# Substitutions in an antibody Fv against molybdopterin converting factor

The target is the large subunit of molybdopterin converting factor from Cyanobacteriota.

Target sequence: MTFTISLAPIDPEQLQTGLVNSQAGALVVFQGWVRNHNQGKMVTSLEYQVYPELAINEGLKILVEATEKFELHGAVACHRYGHLEIGEIAVWVGTTASHRQAAFAGTEYIIAQIKTRLPIWKKEHYRDYPAVWVNCLDHEHSLNSPP

Starting Fv, with VH and VL each numbered sequentially: VH: QVQLVQSGAEVKKPGSSVKVSCKASGGTFNDYSVGWVRQAPGQGLEWVGSVFPIPGKTNYARKFQGRVTITADKSSNIAYMELTSLRFEDTAVYYCARGGVDNPPTYTSSELKALSVWGQGTTVTVSS VL: QSALTQPPSASGSPGQSVTISCTGTYNDVAYLLGFSWYQQHAGKVPKLMIFEATKRPSGVPDRFSGSKSGNTASLTVSGLQAEDEADYYCSSYAVLKDSFVFGGGTKLTVL

Structure prediction before any mutation:
Amino acid sequence: MTFTISLAPIDPEQLQTGLVNSQAGALVVFQGWVRNHNQGKMVTSLEYQVYPELAINEGLKILVEATEKFELHGAVACHRYGHLEIGEIAVWVGTTASHRQAAFAGTEYIIAQIKTRLPIWKKEHYRDYPAVWVNCLDHEHSLNSPP
Amino acid sequence: QVQLVQSGAEVKKPGSSVKVSCKASGGTFNDYSVGWVRQAPGQGLEWVGSVFPIPGKTNYARKFQGRVTITADKSSNIAYMELTSLRFEDTAVYYCARGGVDNPPTYTSSELKALSVWGQGTTVTVSS
Amino acid sequence: QSALTQPPSASGSPGQSVTISCTGTYNDVAYLLGFSWYQQHAGKVPKLMIFEATKRPSGVPDRFSGSKSGNTASLTVSGLQAEDEADYYCSSYAVLKDSFVFGGGTKLTVL
């Protein structure tokens, strides 16, 4: 299992290679993409900031938790940092398990925990508004508060 | 290349405390954890704990919880380890070490789990 | 007690190869991640020789190699030289304990 924080664009095929397991009957992948809008505003780009070692430490714990809870054969996640354009993959999560139910549950658990636990902040750039810092979750209302 | 320079040897009585410093030169701690490892005379290496200088998050080995405090001053590039209620078996060389390996801007979980740079060690002797 | 088991000693003649093993002794799911090897000469500080089970830091000779199979990591020193005589410690990271663990060390003697 591997958690990665990457400045470079995510290569899904490379990440998926680390999940191949002959005992696995299922692979489930989640990709979070940079959208052209958030909360009614047109987004032109994003910037992510991160404490890399702390984020990896928490990310790794999340992968271990999911693997134990759902008996996964593999778990891999990668989160971008730095500047991202519209349509880039911001986060990639993949799991393998014997059967599909565990792989779906494991992948959902991992992305949900990443969004609540990782020390990652985004700055959104808008077409018609000043740039603002927001939390990683779409539902959070924090402004200008990287710690 | 970053170097870690530790404070000098200390002789302490049982029940007292010691505070060892670790200063980074030629680089910074800010993106890396600072770990502490001790080695009793004739013995192996033993993990004490660590701090992430930003935001100051600590983790202590269970054996030392309640007796150890690890801190970092990010502005001065100095980390500290304080051990209280000293016992004879706390006699050891105490090393600071930086986590991570100096690599490209992609960070992986396995690369960050190595102690790449070590201080020279601080001998702490507990005797009556 | 160490969570990683190493032989207490190993030896070889100059030019030979020596392999030192490191085996996780936990029965539980202590998820050991990122096996590393440290060299320590008598009276000196430890030096990182191998990380990620197989990778060498810059400046470490390629006659030091690492491998892993299951919970057992191995350090191989080929073309053994007199300066290789030292103590060697394996280490891993116990994810659920958020802590490094060290083997008991192996004293390598060059005959």

All structures here are computed models, and the binding outcomes drawn from them are predictions, not measurements.

Candidate 1. When S to D at VH position 109 and Y to D at VL position 93 are introduced into the starting sequence, predicted binding is greatly weakened. VH S109, in CDR-H3, hydrogen bonds to the backbone of target F3 and rests against target L60, while VL Y93, in CDR-L3, hydrogen bonds to target N57. The candidate cannot be placed reliably on the target. Burying a carboxylate beside leucine may be costly, but either substitution could be responsible. The starting Fv remains the parent sequence.

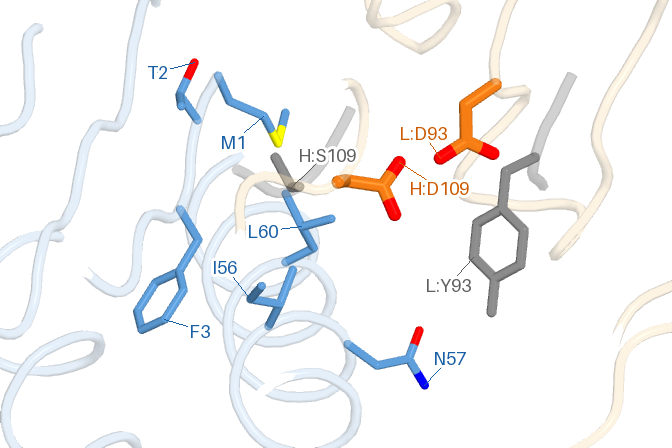
S to D at VH 109 and Y to D at VL 93 near target F3, N57 and L60, with old side chains gray, new ones orange and target residues blue. The close-ups each come from a single predicted structure, whose polar contacts are dashed; a bond that most other predictions lack is treated as absent in the text.

Candidate 2. D to L at VH position 31, with L to I at VL position 33: a better predicted binder. In CDR-H1, the aspartate only grazes target E53, whereas leucine lies against target Y51. In CDR-L1, isoleucine keeps the contact with target L60. The VH P104 backbone gains a hydrogen bond to target Y81, and VH S109 loses one to target F3. Trading an acid near a glutamate for nonpolar packing plausibly helps, though neither substitution is tested alone. Both enter the parent sequence.

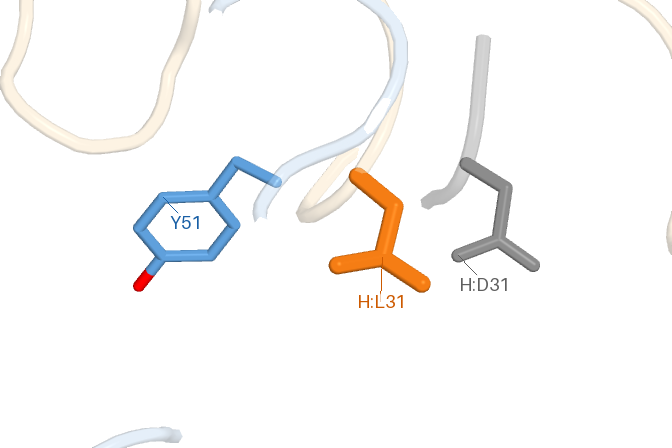
D to L at VH 31, beside target Y51.

Candidate 3. Bearing K to N at VH position 57 and T to P at VH position 106, the Fv is expected to bind less strongly. The CDR-H2 lysine forms a salt bridge with target E58, albeit near the like charge of target K61; asparagine touches target L54 instead. In CDR-H3, proline still meets target S6 but lacks threonine's hydrogen bond to it. Neighboring backbone hydrogen bonds to target L7 and Y81 also vanish, suggesting a distorted loop. Neither substitution is kept.

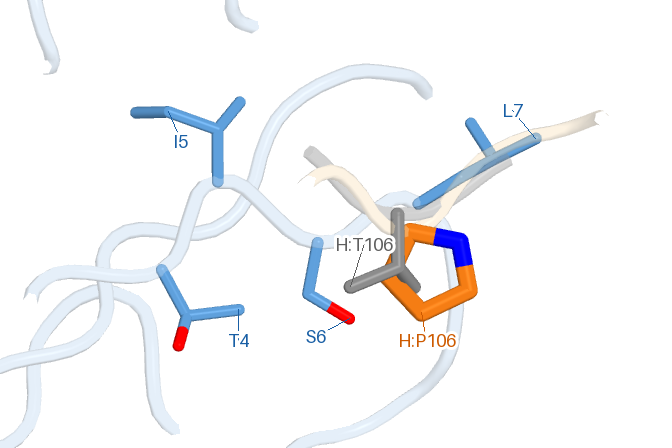
T to P at VH 106, alongside target T4 through L7.

Candidate 4. When S to R at VH position 109 and L to P at VL position 96 are made in the parent sequence, modeled binding falls sharply. The serine lies close to target F3 and L60, and the CDR-L3 leucine covers target V64. No dependable complex emerges for the candidate. Arginine may be too large for the serine's place, or proline may bend CDR-L3. The parent sequence stands.

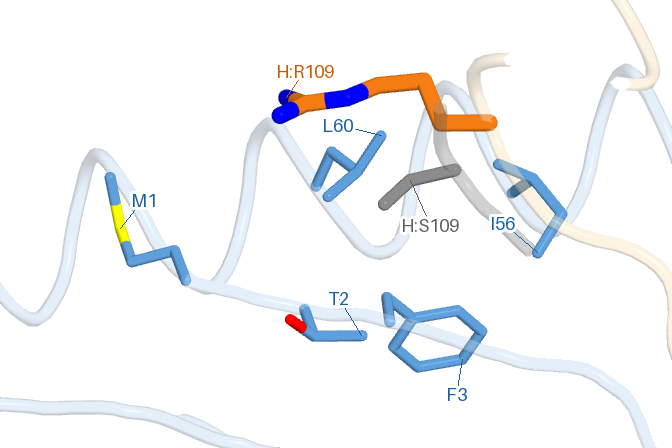
S to R at VH 109, near target F3, I56 and L60.

Candidate 5. P to L at VH position 105: a better binder in the prediction. Both residues make a backbone hydrogen bond with target L7, but the bond to target Y81 disappears, as do some contacts elsewhere, including the salt bridge from VH K57 to target E58. These contacts do not explain the gain. The leucine is carried forward.

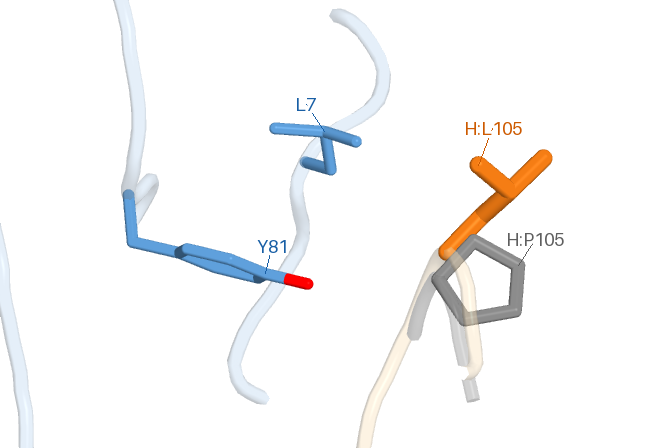
P to L at VH 105, with target L7 and Y81.

Candidate 6. Bearing L to K at VH position 31 and K to L at VH position 113, the Fv is predicted to bind far less strongly. VH 31 shifts from target Y51 to target P52. In CDR-H3, VH K113 forms a salt bridge with target E53, hydrogen bonds to target N57 and leans on target L60; leucine merely brushes the last of these. Losing those polar links probably matters, although the substitutions are not separated, and contacts gained elsewhere fail to compensate. Both are discarded.

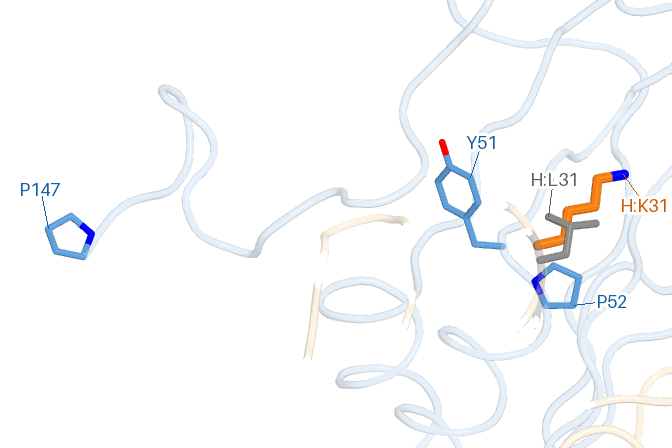
L to K at VH 31, near target Y51 and P52.

Candidate 7. When L to I at VH position 105 and T to R at VH position 106 are introduced, computed binding is weakened. Isoleucine preserves the backbone bond to target L7. Arginine spans target T4 and S6 without threonine's hydrogen bond, and VH T108 loses its hold on target T4. Branching next to the backbone or a long charged side chain may fit this strand poorly. The parent sequence is unchanged.

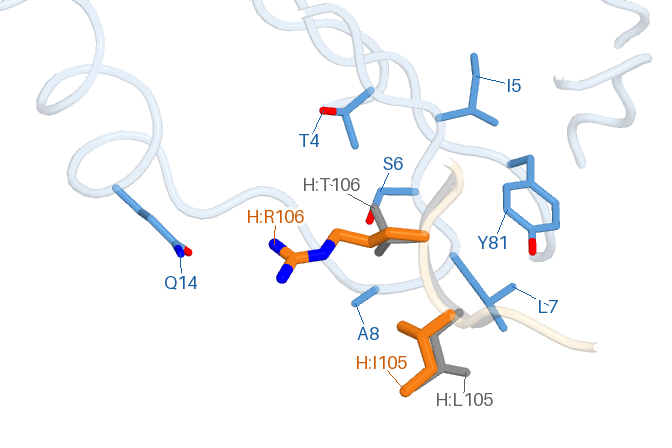
L to I at VH 105 and T to R at VH 106, along target T4 through A8.

Candidate 8. L to Q at VH position 112: a far worse predicted binder. This CDR-H3 leucine nestles against E53 and I56 on the target helix, which glutamine hardly touches. The salt bridge from VH K113 to target E53 and loop contacts with target T4 and S6 also go, although CDR-H2 gains contacts. This lone substitution suggests that nonpolar packing here helps seat the whole loop. Leucine stays.

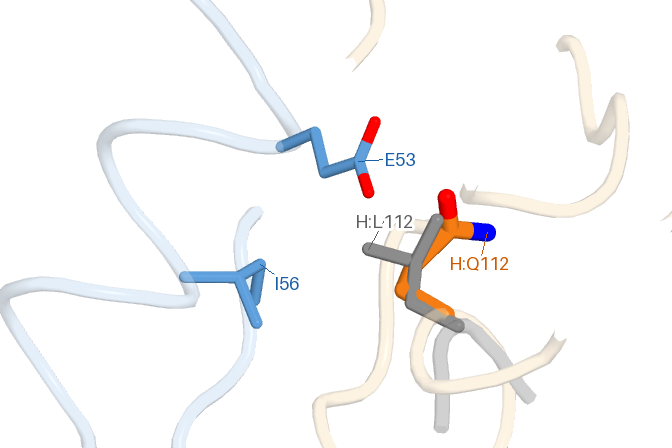
L to Q at VH 112, beside target E53 and I56.

Candidate 9. Bearing Y to R at VH position 107, the Fv is expected to bind much more weakly. The CDR-H3 tyrosine pairs its backbone with target I5 and fits against target I5, P52 and Y81. The arginine candidate has no trustworthy modeled position, so its contacts are unknown. A flexible, charged side chain probably cannot replace a ring among these largely nonpolar neighbors. Tyrosine is retained.

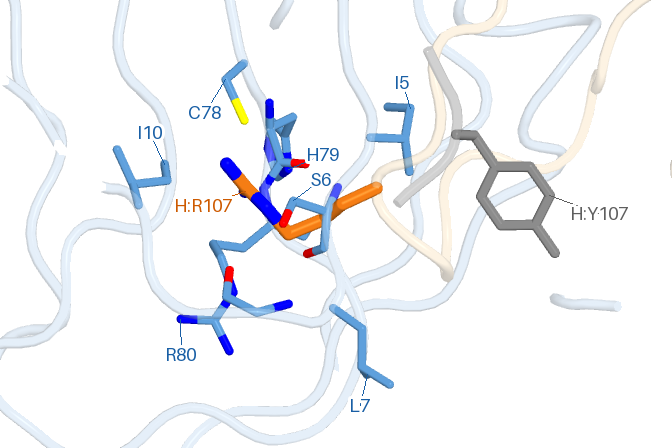
Y to R at VH 107, overlaid on the parent's pose near target I5 through A8 and C78 through R80.

Candidate 10. When T to I at VH position 106 and Y to F at VL position 31 are introduced, predicted binding improves. Isoleucine gives up the hydrogen bond to target S6 but lies across target T4 and S6, while VH L105 settles onto target L7 and A8. In CDR-L1, phenylalanine keeps tyrosine's contacts with target M1 and V64. Closer packing along the strand may outweigh the lost bond, but the gain belongs to the pair, and both join the parent sequence.

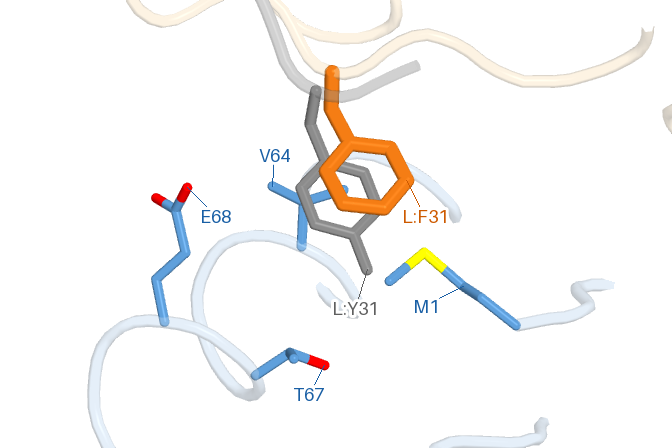
Y to F at VL 31, near target M1, V64 and E68.

Candidate 11. I to T at VH position 106, with L to K at VH position 112: a much poorer binder by prediction. The parent's isoleucine covers target T4 and S6, and its leucine target E53 and I56; the new arrangement is too uncertain to interpret. Threonine is tolerated in earlier parents, so suspicion falls on lysine, which, like glutamine, puts a polar group at a packing position. Neither change is kept.

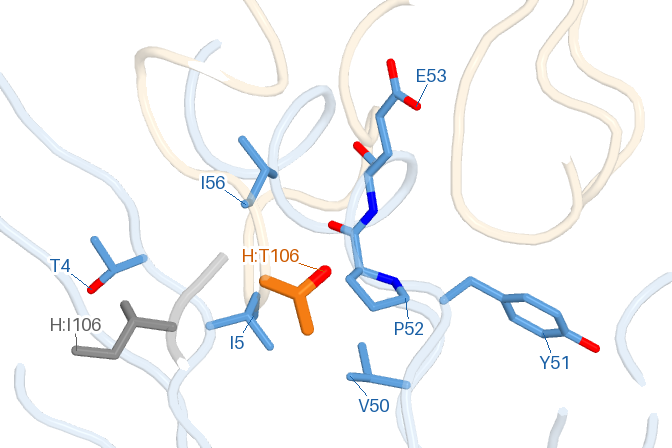
I to T at VH 106, overlaid on the parent's pose with target T4, I5, E53 and I56.

Candidate 12. Bearing L to P at VH position 105 and S to D at VH position 116, the Fv binds far less strongly in the model. The leucine contacts target L7 and A8, while the serine, late in CDR-H3, has no lasting target contact. The candidate yields no reliable complex. Because proline is accommodated in the starting Fv, aspartate may be disturbing the loop indirectly. The parent sequence stands.

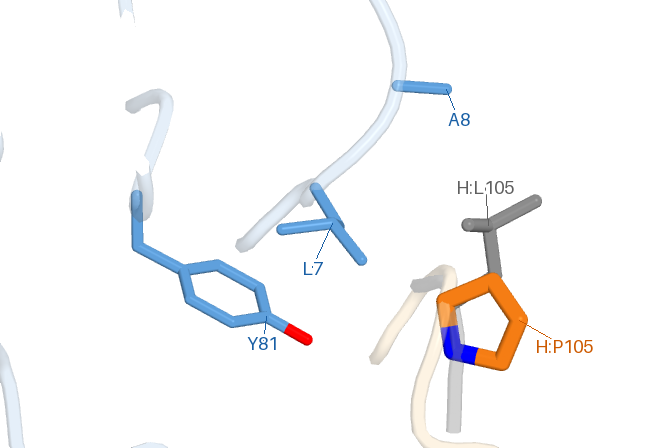
L to P at VH 105, near target L7, A8 and Y81.

Candidate 13. When K to Y at VH position 57 and I to F at VH position 106 are introduced, predicted binding drops steeply. Replacing the lysine removes a like charge near target K61, yet no convincing bound arrangement results. Phenylalanine may be too bulky for isoleucine's place over target T4 and S6, though tyrosine could also be at fault. Both are dropped.

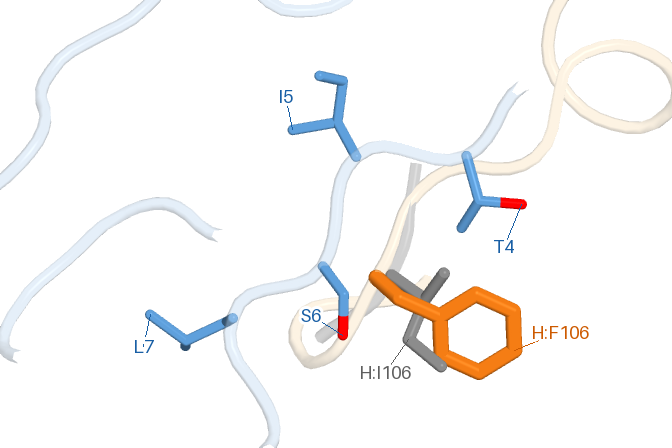
I to F at VH 106, alongside target T4 through L7.

Candidate 14. P to L at VH position 55, with L to F at VL position 96: a stronger predicted binder. The CDR-H2 position moves from target L143 to target Y51. In CDR-L3, where leucine touches only target V64, phenylalanine reaches target K61, V64 and E65. Elsewhere, VH S109 regains a hydrogen bond to target F3 and VH K113 meets target L60, while some packing on target I5 and M1 is lost. Broader nonpolar coverage at either site could explain the gain. Both are carried forward.

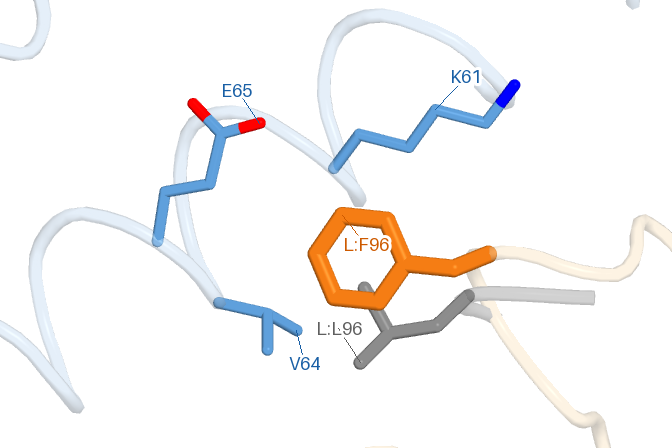
L to F at VL 96, with target K61, V64 and E65.

Candidate 15. Bearing L to P at VH position 105 and F to L at VL position 96, the Fv is predicted to bind less strongly. Proline keeps the backbone bond to target L7 but loses the packing on target L7 and A8, and VL 96 retreats to target V64 alone. Other contacts shift in both directions. The result fits the earlier gains at these positions, and the parent sequence is retained.

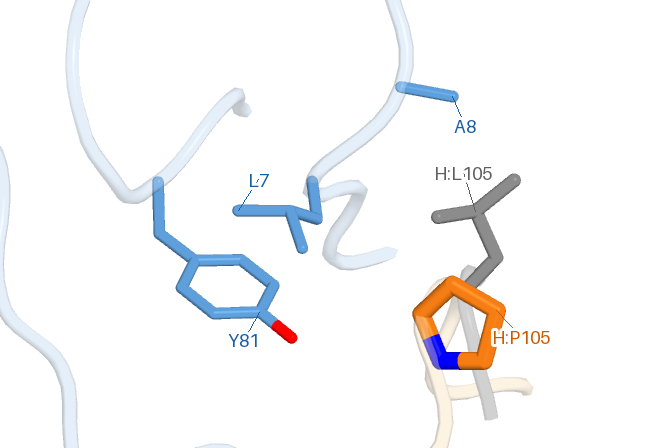
L to P at VH 105, beside target L7, A8 and Y81.

The best design is candidate 14, which has a confidently modeled interface and is predicted to bind far better than the starting Fv. It carries VH L31, L55, L105 and I106, with VL F31, I33 and F96.

Final sequence: VH: QVQLVQSGAEVKKPGSSVKVSCKASGGTFNLYSVGWVRQAPGQGLEWVGSVFPILGKTNYARKFQGRVTITADKSSNIAYMELTSLRFEDTAVYYCARGGVDNPLIYTSSELKALSVWGQGTTVTVSS VL: QSALTQPPSASGSPGQSVTISCTGTYNDVAFLIGFSWYQQHAGKVPKLMIFEATKRPSGVPDRFSGSKSGNTASLTVSGLQAEDEADYYCSSYAVFKDSFVFGGGTKLTVL

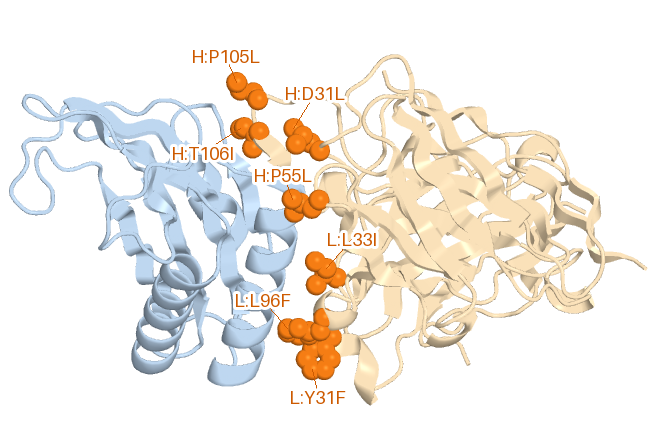
The whole final complex, with the target pale blue, the Fv pale orange and side chains that differ from the start as orange spheres.

The predictions favor a CDR-H3 whose backbone pairs with target F3, I5 and L7 through VH 109, 107 and 105. Single substitutions support leucine over proline at VH 105, tyrosine over arginine at VH 107 and leucine over glutamine at VH 112. Paired substitutions point, less firmly, to isoleucine at VH 106, a small serine at VH 109 and lysine at VH 113 facing target E53 and N57.

Around that loop, the models favor leucines at VH 31 and 55 against target Y51, and nonpolar or aromatic side chains at VL 31, 33 and 96 along the target helix from L60 to E65. They retain polar links from VH S33 to target E53 and from VL D98 to target K61. They disfavor candidates with new charges at VH 106, 107, 109, 112 or 116, or with proline or phenylalanine at VH 106, although most of these warnings rest on paired substitutions.